# Shaping a minibinder for a polyketide cyclase

The surface this binder covers is mostly loops, with a few helix and strand residues, and it mixes charged side chains with aromatic and aliphatic patches. It belongs to a polyketide cyclase from Actinomycetes, possibly one domain of the protein.

Target sequence: MVIRCERHPAASVRFAERHATSGTSPQLLFIVRASAPGLDARLEDVTNFVTGRELARFLDGLDFRGWEGTRHWVNSDRDLRIGAVYEPGGHLRLTWTLRPWRHSVQGDWTATVSTWMEAGAAKDKLAARLHQFLTADGFPVDYHETYDAFS

The binder has 67 residues and meets the target with two helices.

Starting binder: SEELLLKEALENVEFKREHMEGVVEEDPGKKAWAEQQIKDYYKLSMSKYKKWAKALRKLEAERRRRQ

The two are predicted to dock like this:
């Protein structure tokens, strides 16, 4: 699935290449690809395995009427992070940060791409699309998380 | 190095454990579920560590052949 910035359509984030681990509690793995003019970053073996927080639930919790400051989400591997800022005019800005594990063969880098969208129906549709992508048989539905590295 | 990669994997397991402690504090009835989540994540984290460690050893072997 592809998330295109409404303000700058050449900026996008792609979720793809999902597969599940084997075993009694299979976990979803996928790739995330951040693209913009001059930027093409691909992060492998990303997981939504964040106990206490589901990415789709994080997005669902973003109030279309706005909020103060930045709302944060991070996965268990801490290699994918999202910051959400409410902007005047009923829009939000998602800032996607990709950072592979230190000393992985993917390299030691950080890539950041921002995507704008309307805070109401467009955000709700994104949350639903992500939920569909992230749902797999045997996937645990996470509970709320009590930590946030950036709040 | 492989040592630093292992440190990353173990730090992520501890990050997961700390989160699950908060979940259990809010709902003690979830203790068994939370322990299983930590165990499953540990297996995933170690599997990813082993994959990347193998890839690093392959790159090191390739570099030595070119010297």

All structures and binding changes here come from a computational model that judges predicted interfaces, with nothing measured. Each variant makes two replacements in the binder and is compared with the reference, the best design so far.

## The second helix and the loop before it

What happens with leucine 44 to isoleucine and lysine 51 to glutamine? The pair is predicted to diminish binding. In the second helix, Ile44 keeps the target's Gln27 but trades Leu29 and Thr47 for Phe49, while neutral Gln51 gives up a salt bridge to target Asp45. Either change could be responsible.

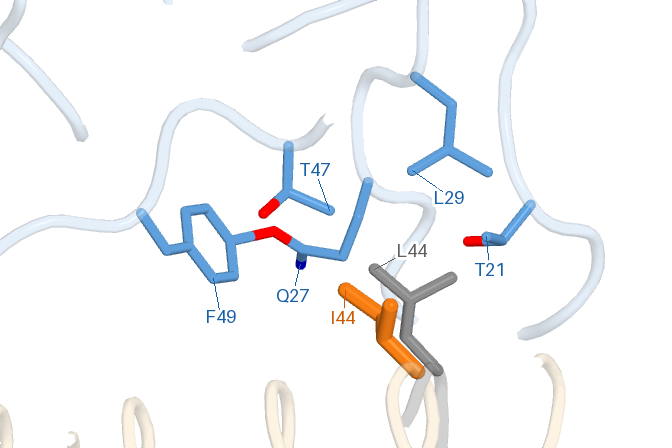
Leucine 44 to isoleucine near Gln27, Leu29, Thr47 and Phe49, with the old side chain gray, the new one orange and target residues blue. These views use one predicted model apiece and draw its polar contacts as dashes; the text goes by what most predictions agree on, which may be fewer bonds.

How do aspartate 27 to asparagine, in the loop, and lysine 30 to leucine, just after it, fare? They are expected to enhance affinity, and this variant becomes the reference. Neither old residue holds a steady contact, nor does Asn27, and Leu30 only grazes target Thr146. The contacts leave the gain unexplained.

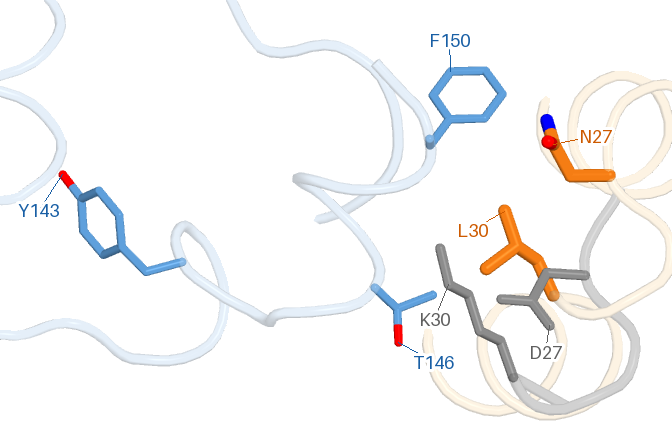
Lysine 30 to leucine and aspartate 27 to asparagine, with target Tyr143, Thr146 and Phe150.

What about tyrosine 41 to phenylalanine with lysine 43 to arginine? The calculation disfavors them. Phe41 still lies against the target's Ser76 and Asp77 and adds Phe49, but without a hydroxyl it loses the hydrogen bonds to Asp77 and the Ser76 backbone. That seems the likelier cost, since position 43 loses only a faint touch on target Ser25.

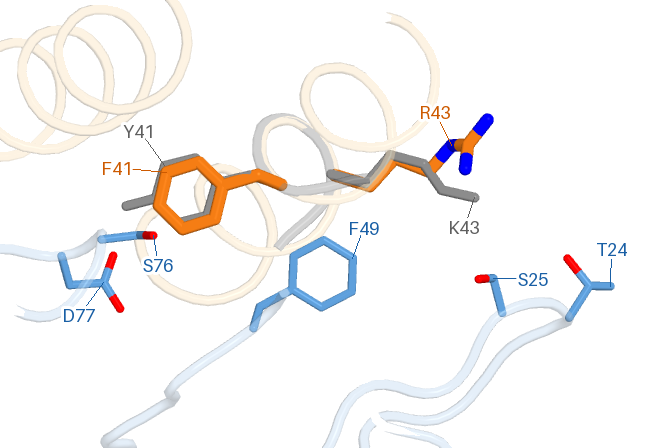
Tyrosine 41 to phenylalanine and lysine 43 to arginine, with target Ser25, Phe49, Ser76 and Asp77.

Farther along the helix, what follows from lysine 51 to alanine and alanine 55 to glutamine? They are predicted to be harmless, though no improvement, so the reference stays. Gln55 rests on target Val105 as alanine does, and Ala51 loses the salt bridge to Asp45. That bridge may therefore be dispensable.

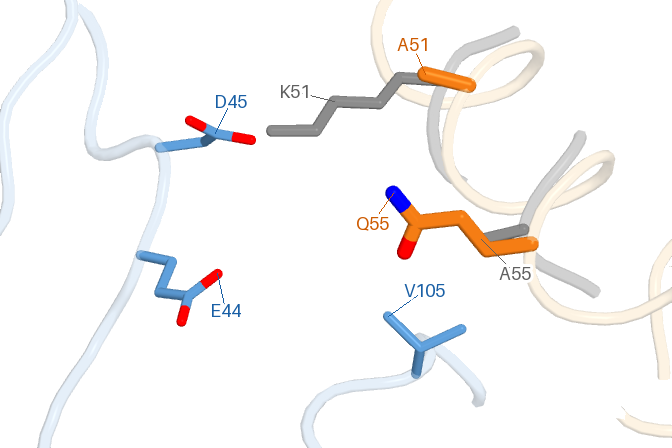
Alanine 55 to glutamine and lysine 51 to alanine, with target Glu44, Asp45 and Val105.

How does the interface take leucine 44 to valine and lysine 48 to arginine? Predicted binding diminishes sharply. Val44 touches more target residues than leucine does. Arg48 keeps the hydrogen bond to the target's Asp45 backbone and the salt bridge to Asp77, but loses the one to Asp79. Its broad tip may fit this acidic site poorly, though valine could share the blame.

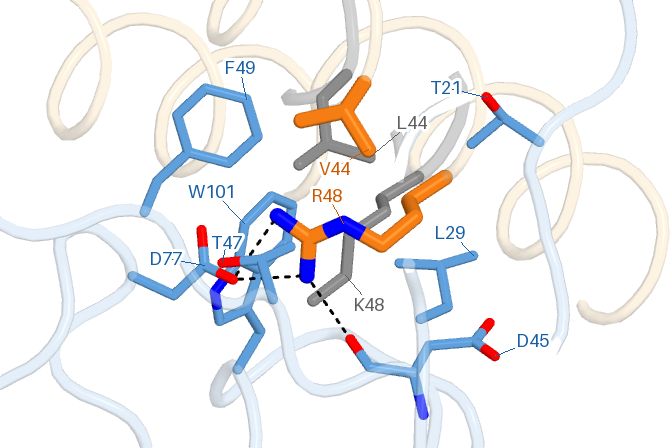
Lysine 48 to arginine and leucine 44 to valine, with target Asp45, Thr47, Asp77 and Trp101.

## The first helix and its neighbors

What comes of glutamate 8 to leucine with tyrosine 41 to aspartate? The calculation strongly disfavors them and finds no reliable bound arrangement. In the reference, first-helix Glu8 pairs with target Arg99 and hydrogen-bonds to the Arg102 backbone, which a leucine side chain cannot do. Asp41 would also bring negative charge toward target Asp77, so both replacements are suspect.

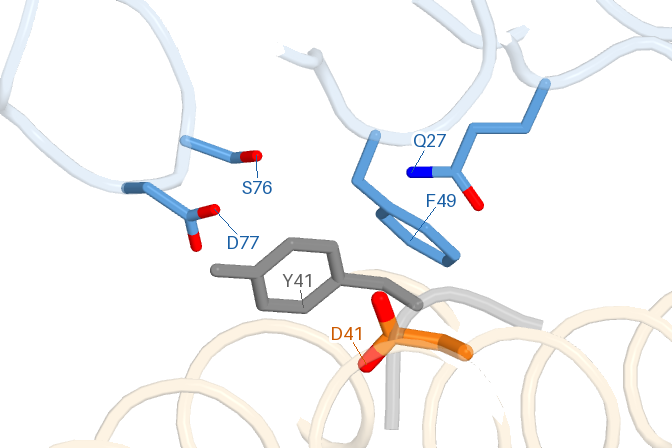
Tyrosine 41 to aspartate, with target Gln27, Phe49, Ser76 and Asp77.

Where do phenylalanine 15 to glutamate and histidine 19 to tyrosine lead? They are expected to reduce affinity greatly. Phe15 lies against target Val74 and Arg78, whereas Glu15 makes only a salt bridge to Arg78. Tyr19 reaches target Phe49, where histidine just brushes Gly52. The new contacts probably cannot make up for the lost nonpolar cover.

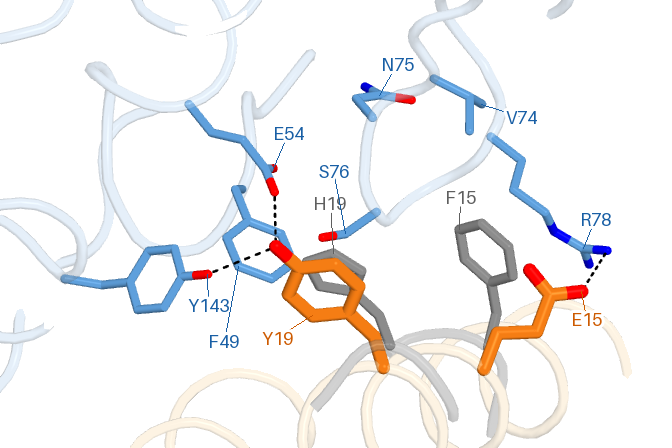
Histidine 19 to tyrosine and phenylalanine 15 to glutamate, with target Phe49, Val74 and Arg78.

What is the effect of lysine 16 to phenylalanine with leucine 30 to lysine? Predicted binding is about unchanged, and the reference stands. Phe16 exchanges a hydrogen bond to target Ser76 for packing against Phe49, Val50 and Ser76, perhaps an even trade. Position 30 touches the target only lightly either way.

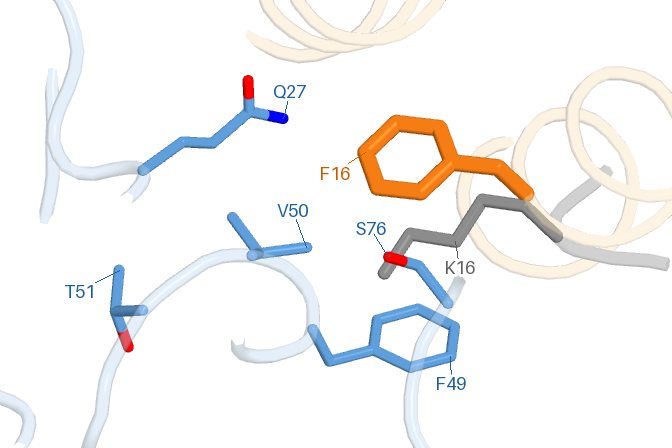
Lysine 16 to phenylalanine, with target Phe49, Val50 and Ser76.

## Around the target's Trp101 and Val50

What do serine 45 to threonine and lysine 48 to methionine do? They are predicted to be very harmful, leaving no dependable model of the complex. Ser45 only skims target Trp101, but Lys48 lies against it and pairs with Asp77 and Asp79. Methionine offers similar length without the charge, a plausible cause, although threonine's part is not isolated.

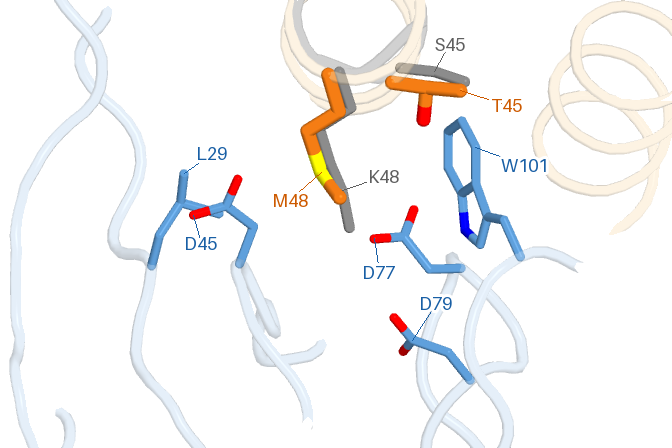
Lysine 48 to methionine and serine 45 to threonine, laid onto the earlier design's pose, with target Asp45, Asp77, Asp79 and Trp101.

How does lysine 16 to phenylalanine fare beside histidine 19 to lysine? The calculation is indifferent, so neither is kept. Phe16 again swaps its hydrogen bond for target Phe49 and Val50, and Lys19 gains a salt bridge to Glu54. Elsewhere, binder Lys48 loses its bridge to target Asp79, so gains and losses may cancel.

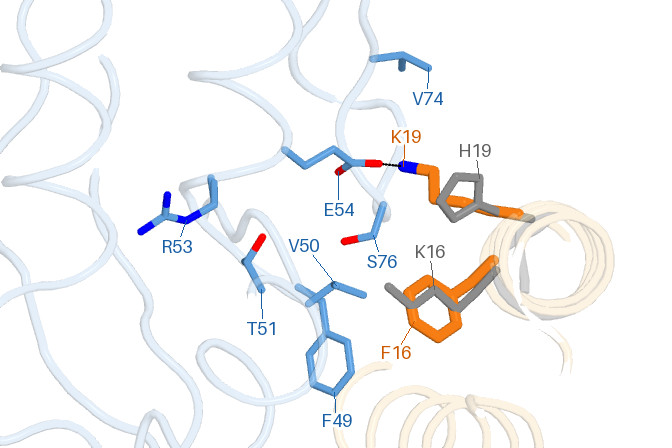
Lysine 16 to phenylalanine and histidine 19 to lysine, with target Phe49, Val50, Glu54 and Ser76.

What results from valine 23 to isoleucine with tryptophan 52 to lysine? The pair is predicted to boost binding and joins Asn27 and Leu30 in the new reference. Late in the first helix, the larger Ile23 reaches target Val50 and Tyr147, where valine has no steady contact, and binder Trp33 also settles on Val50. Lys52 keeps only target Trp101, dropping Glu44, Ser104, Val105 and Gln106. The added nonpolar packing may drive the gain, but the two replacements are never separated.

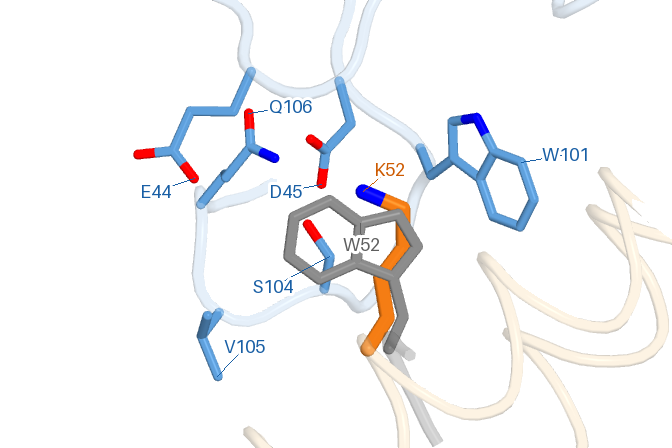
Tryptophan 52 to lysine, with target Glu44, Trp101, Ser104, Val105 and Gln106.

## The target's Ser76 and Asp77, and the flanks

What does lysine 16 to phenylalanine do alongside tyrosine 41 to lysine? The variant is predicted to be harmless, without displacing the reference. Phe16 packs against target Phe49, Val50 and Ser76 in place of hydrogen bonds to Ser76 and the Phe49 backbone. Lys41 hydrogen-bonds to Ser76 and forms a salt bridge with Asp77, apparently filling tyrosine's polar role.

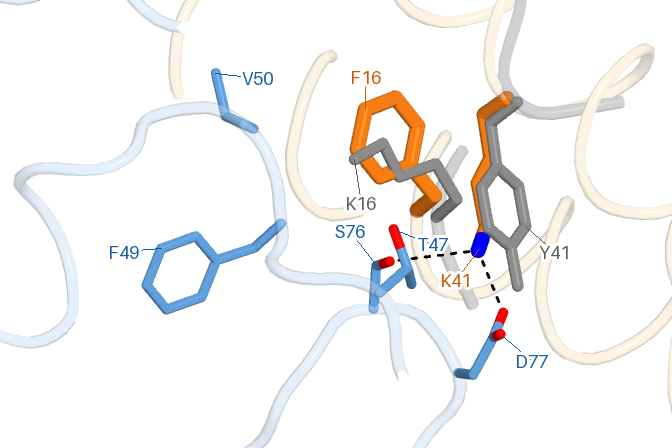
Tyrosine 41 to lysine and lysine 16 to phenylalanine, with target Phe49, Val50, Ser76 and Asp77.

And glutamine 36 to lysine with tyrosine 41 to lysine? Expected affinity falls steeply. Lys36 reaches target Tyr143, where glutamine has no steady partner, but Lys41 now holds Ser76 without Asp77. Binder Lys16 also loses its hydrogen bonds, and Glu11 its bridge to target Arg102. Lysine at 41 thus seems tolerable only in some settings.

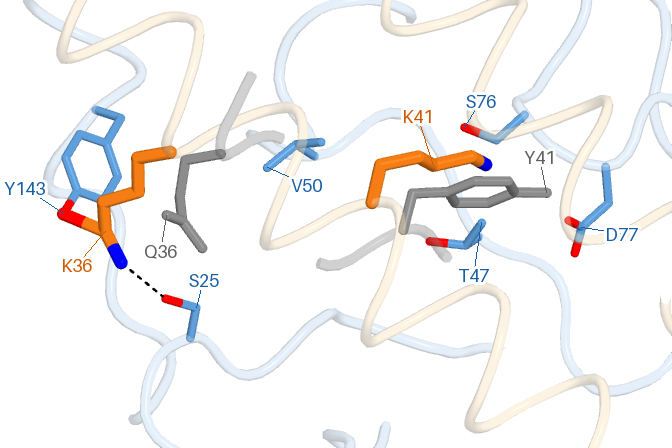
Tyrosine 41 to lysine and glutamine 36 to lysine, with target Ser76, Asp77 and Tyr143.

What about glutamate 8 to tryptophan and tyrosine 49 to lysine? They are heavily disfavored by the calculation, which cannot place the binder with confidence. Glu8 bridges target Arg99 and Arg102 in the reference, while Tyr49 hardly meets Trp101. Removing the acid is the likelier cause, though Tyr49 could also support the binder's fold.

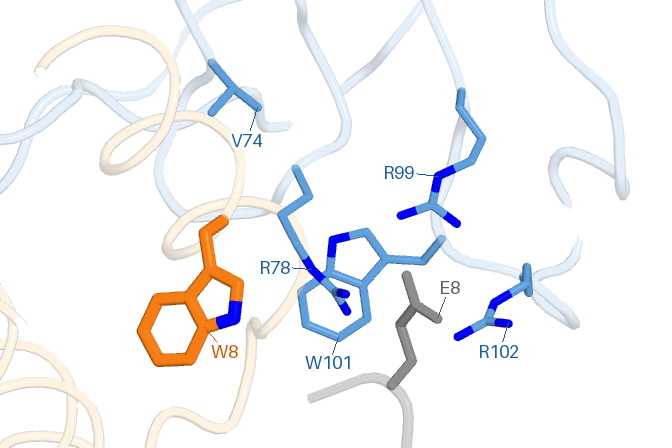
Glutamate 8 to tryptophan, laid onto the earlier design's pose, with target Arg99, Trp101 and Arg102.

How do leucine 30 to lysine and alanine 55 to lysine compare with the reference? They are predicted to be harmful. Lys55 keeps target Val105 and adds a bridge to Glu44, but Lys30 abandons leucine's packing on Thr146 and Tyr147. Leucine may matter more now than in the earlier reference, where it barely reaches the target and lysine is tolerated.

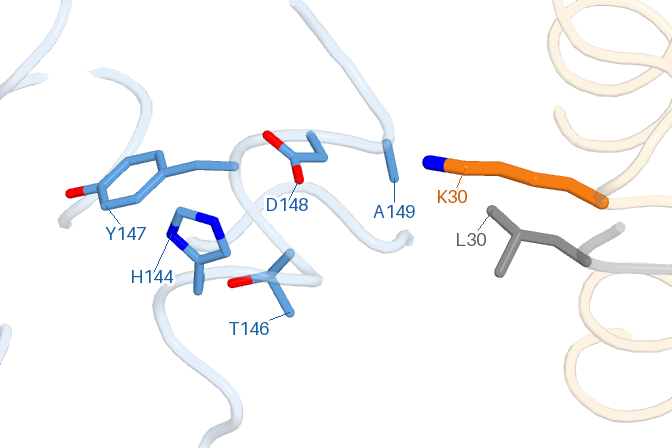
Leucine 30 to lysine, with target His144, Thr146 and Tyr147.

What follows from tyrosine 41 to leucine with serine 45 to phenylalanine? The pair is expected to reduce affinity severely. Leu41 shifts to target Phe49 and loses tyrosine's hydrogen bonds, while Phe45, in place of a light touch on Trp101, covers Ser76, Asp77 and Trp101. Burying the target's Ser76 and Asp77 under nonpolar groups probably costs more than the packing returns.

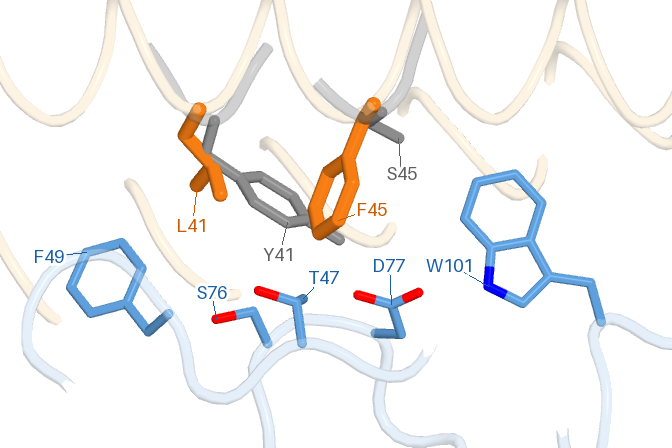
Tyrosine 41 to leucine and serine 45 to phenylalanine, with target Phe49, Ser76, Asp77 and Trp101.

## What the target asks of a binder

The best design carries valine 23 to isoleucine, aspartate 27 to asparagine, lysine 30 to leucine and tryptophan 52 to lysine. It is strongly favored over the start by the calculation, and its predicted interface is confident.

Final binder: SEELLLKEALENVEFKREHMEGIVEENPGLKAWAEQQIKDYYKLSMSKYKKKAKALRKLEAERRRRQ

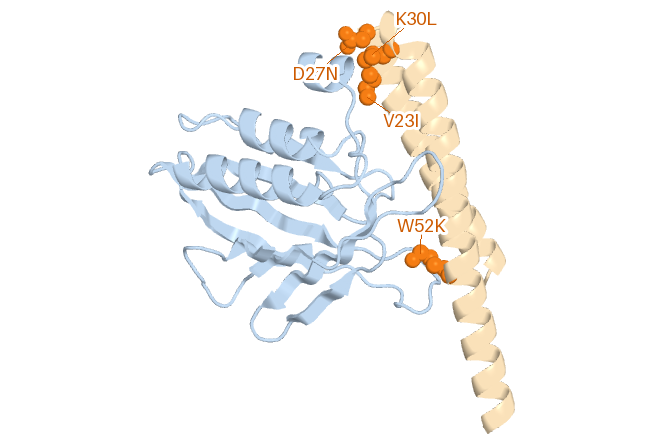
The whole final complex, with the target pale blue, the binder pale orange and side chains that differ from the start as orange spheres.

Because replacements come in pairs, each position's role is an inference. The predictions favor an acid at binder position 8, facing target Arg99 and Arg102, and lysine at 48, between Asp45, Asp77 and Trp101. Position 41 appears to need a hydrogen-bond donor that reaches both Ser76 and Asp77, with tyrosine the safest choice.

Nonpolar packing is favored from binder Phe15 onto target Val74, from Leu44 onto Gln27 and Thr47, and from Ile23, Leu30 and Trp33 onto the patch formed by Val50, Thr146 and Tyr147. Binder positions 16, 51 and 55 allow some variation, and 52 does not need a large ring.

The predictions argue against removing the charge at 8 or 48, putting an acid at 15 or 41, leaving 41 nonpolar, or placing beta-branched residues at 44. An extra salt bridge or wider contact does not by itself improve predicted binding.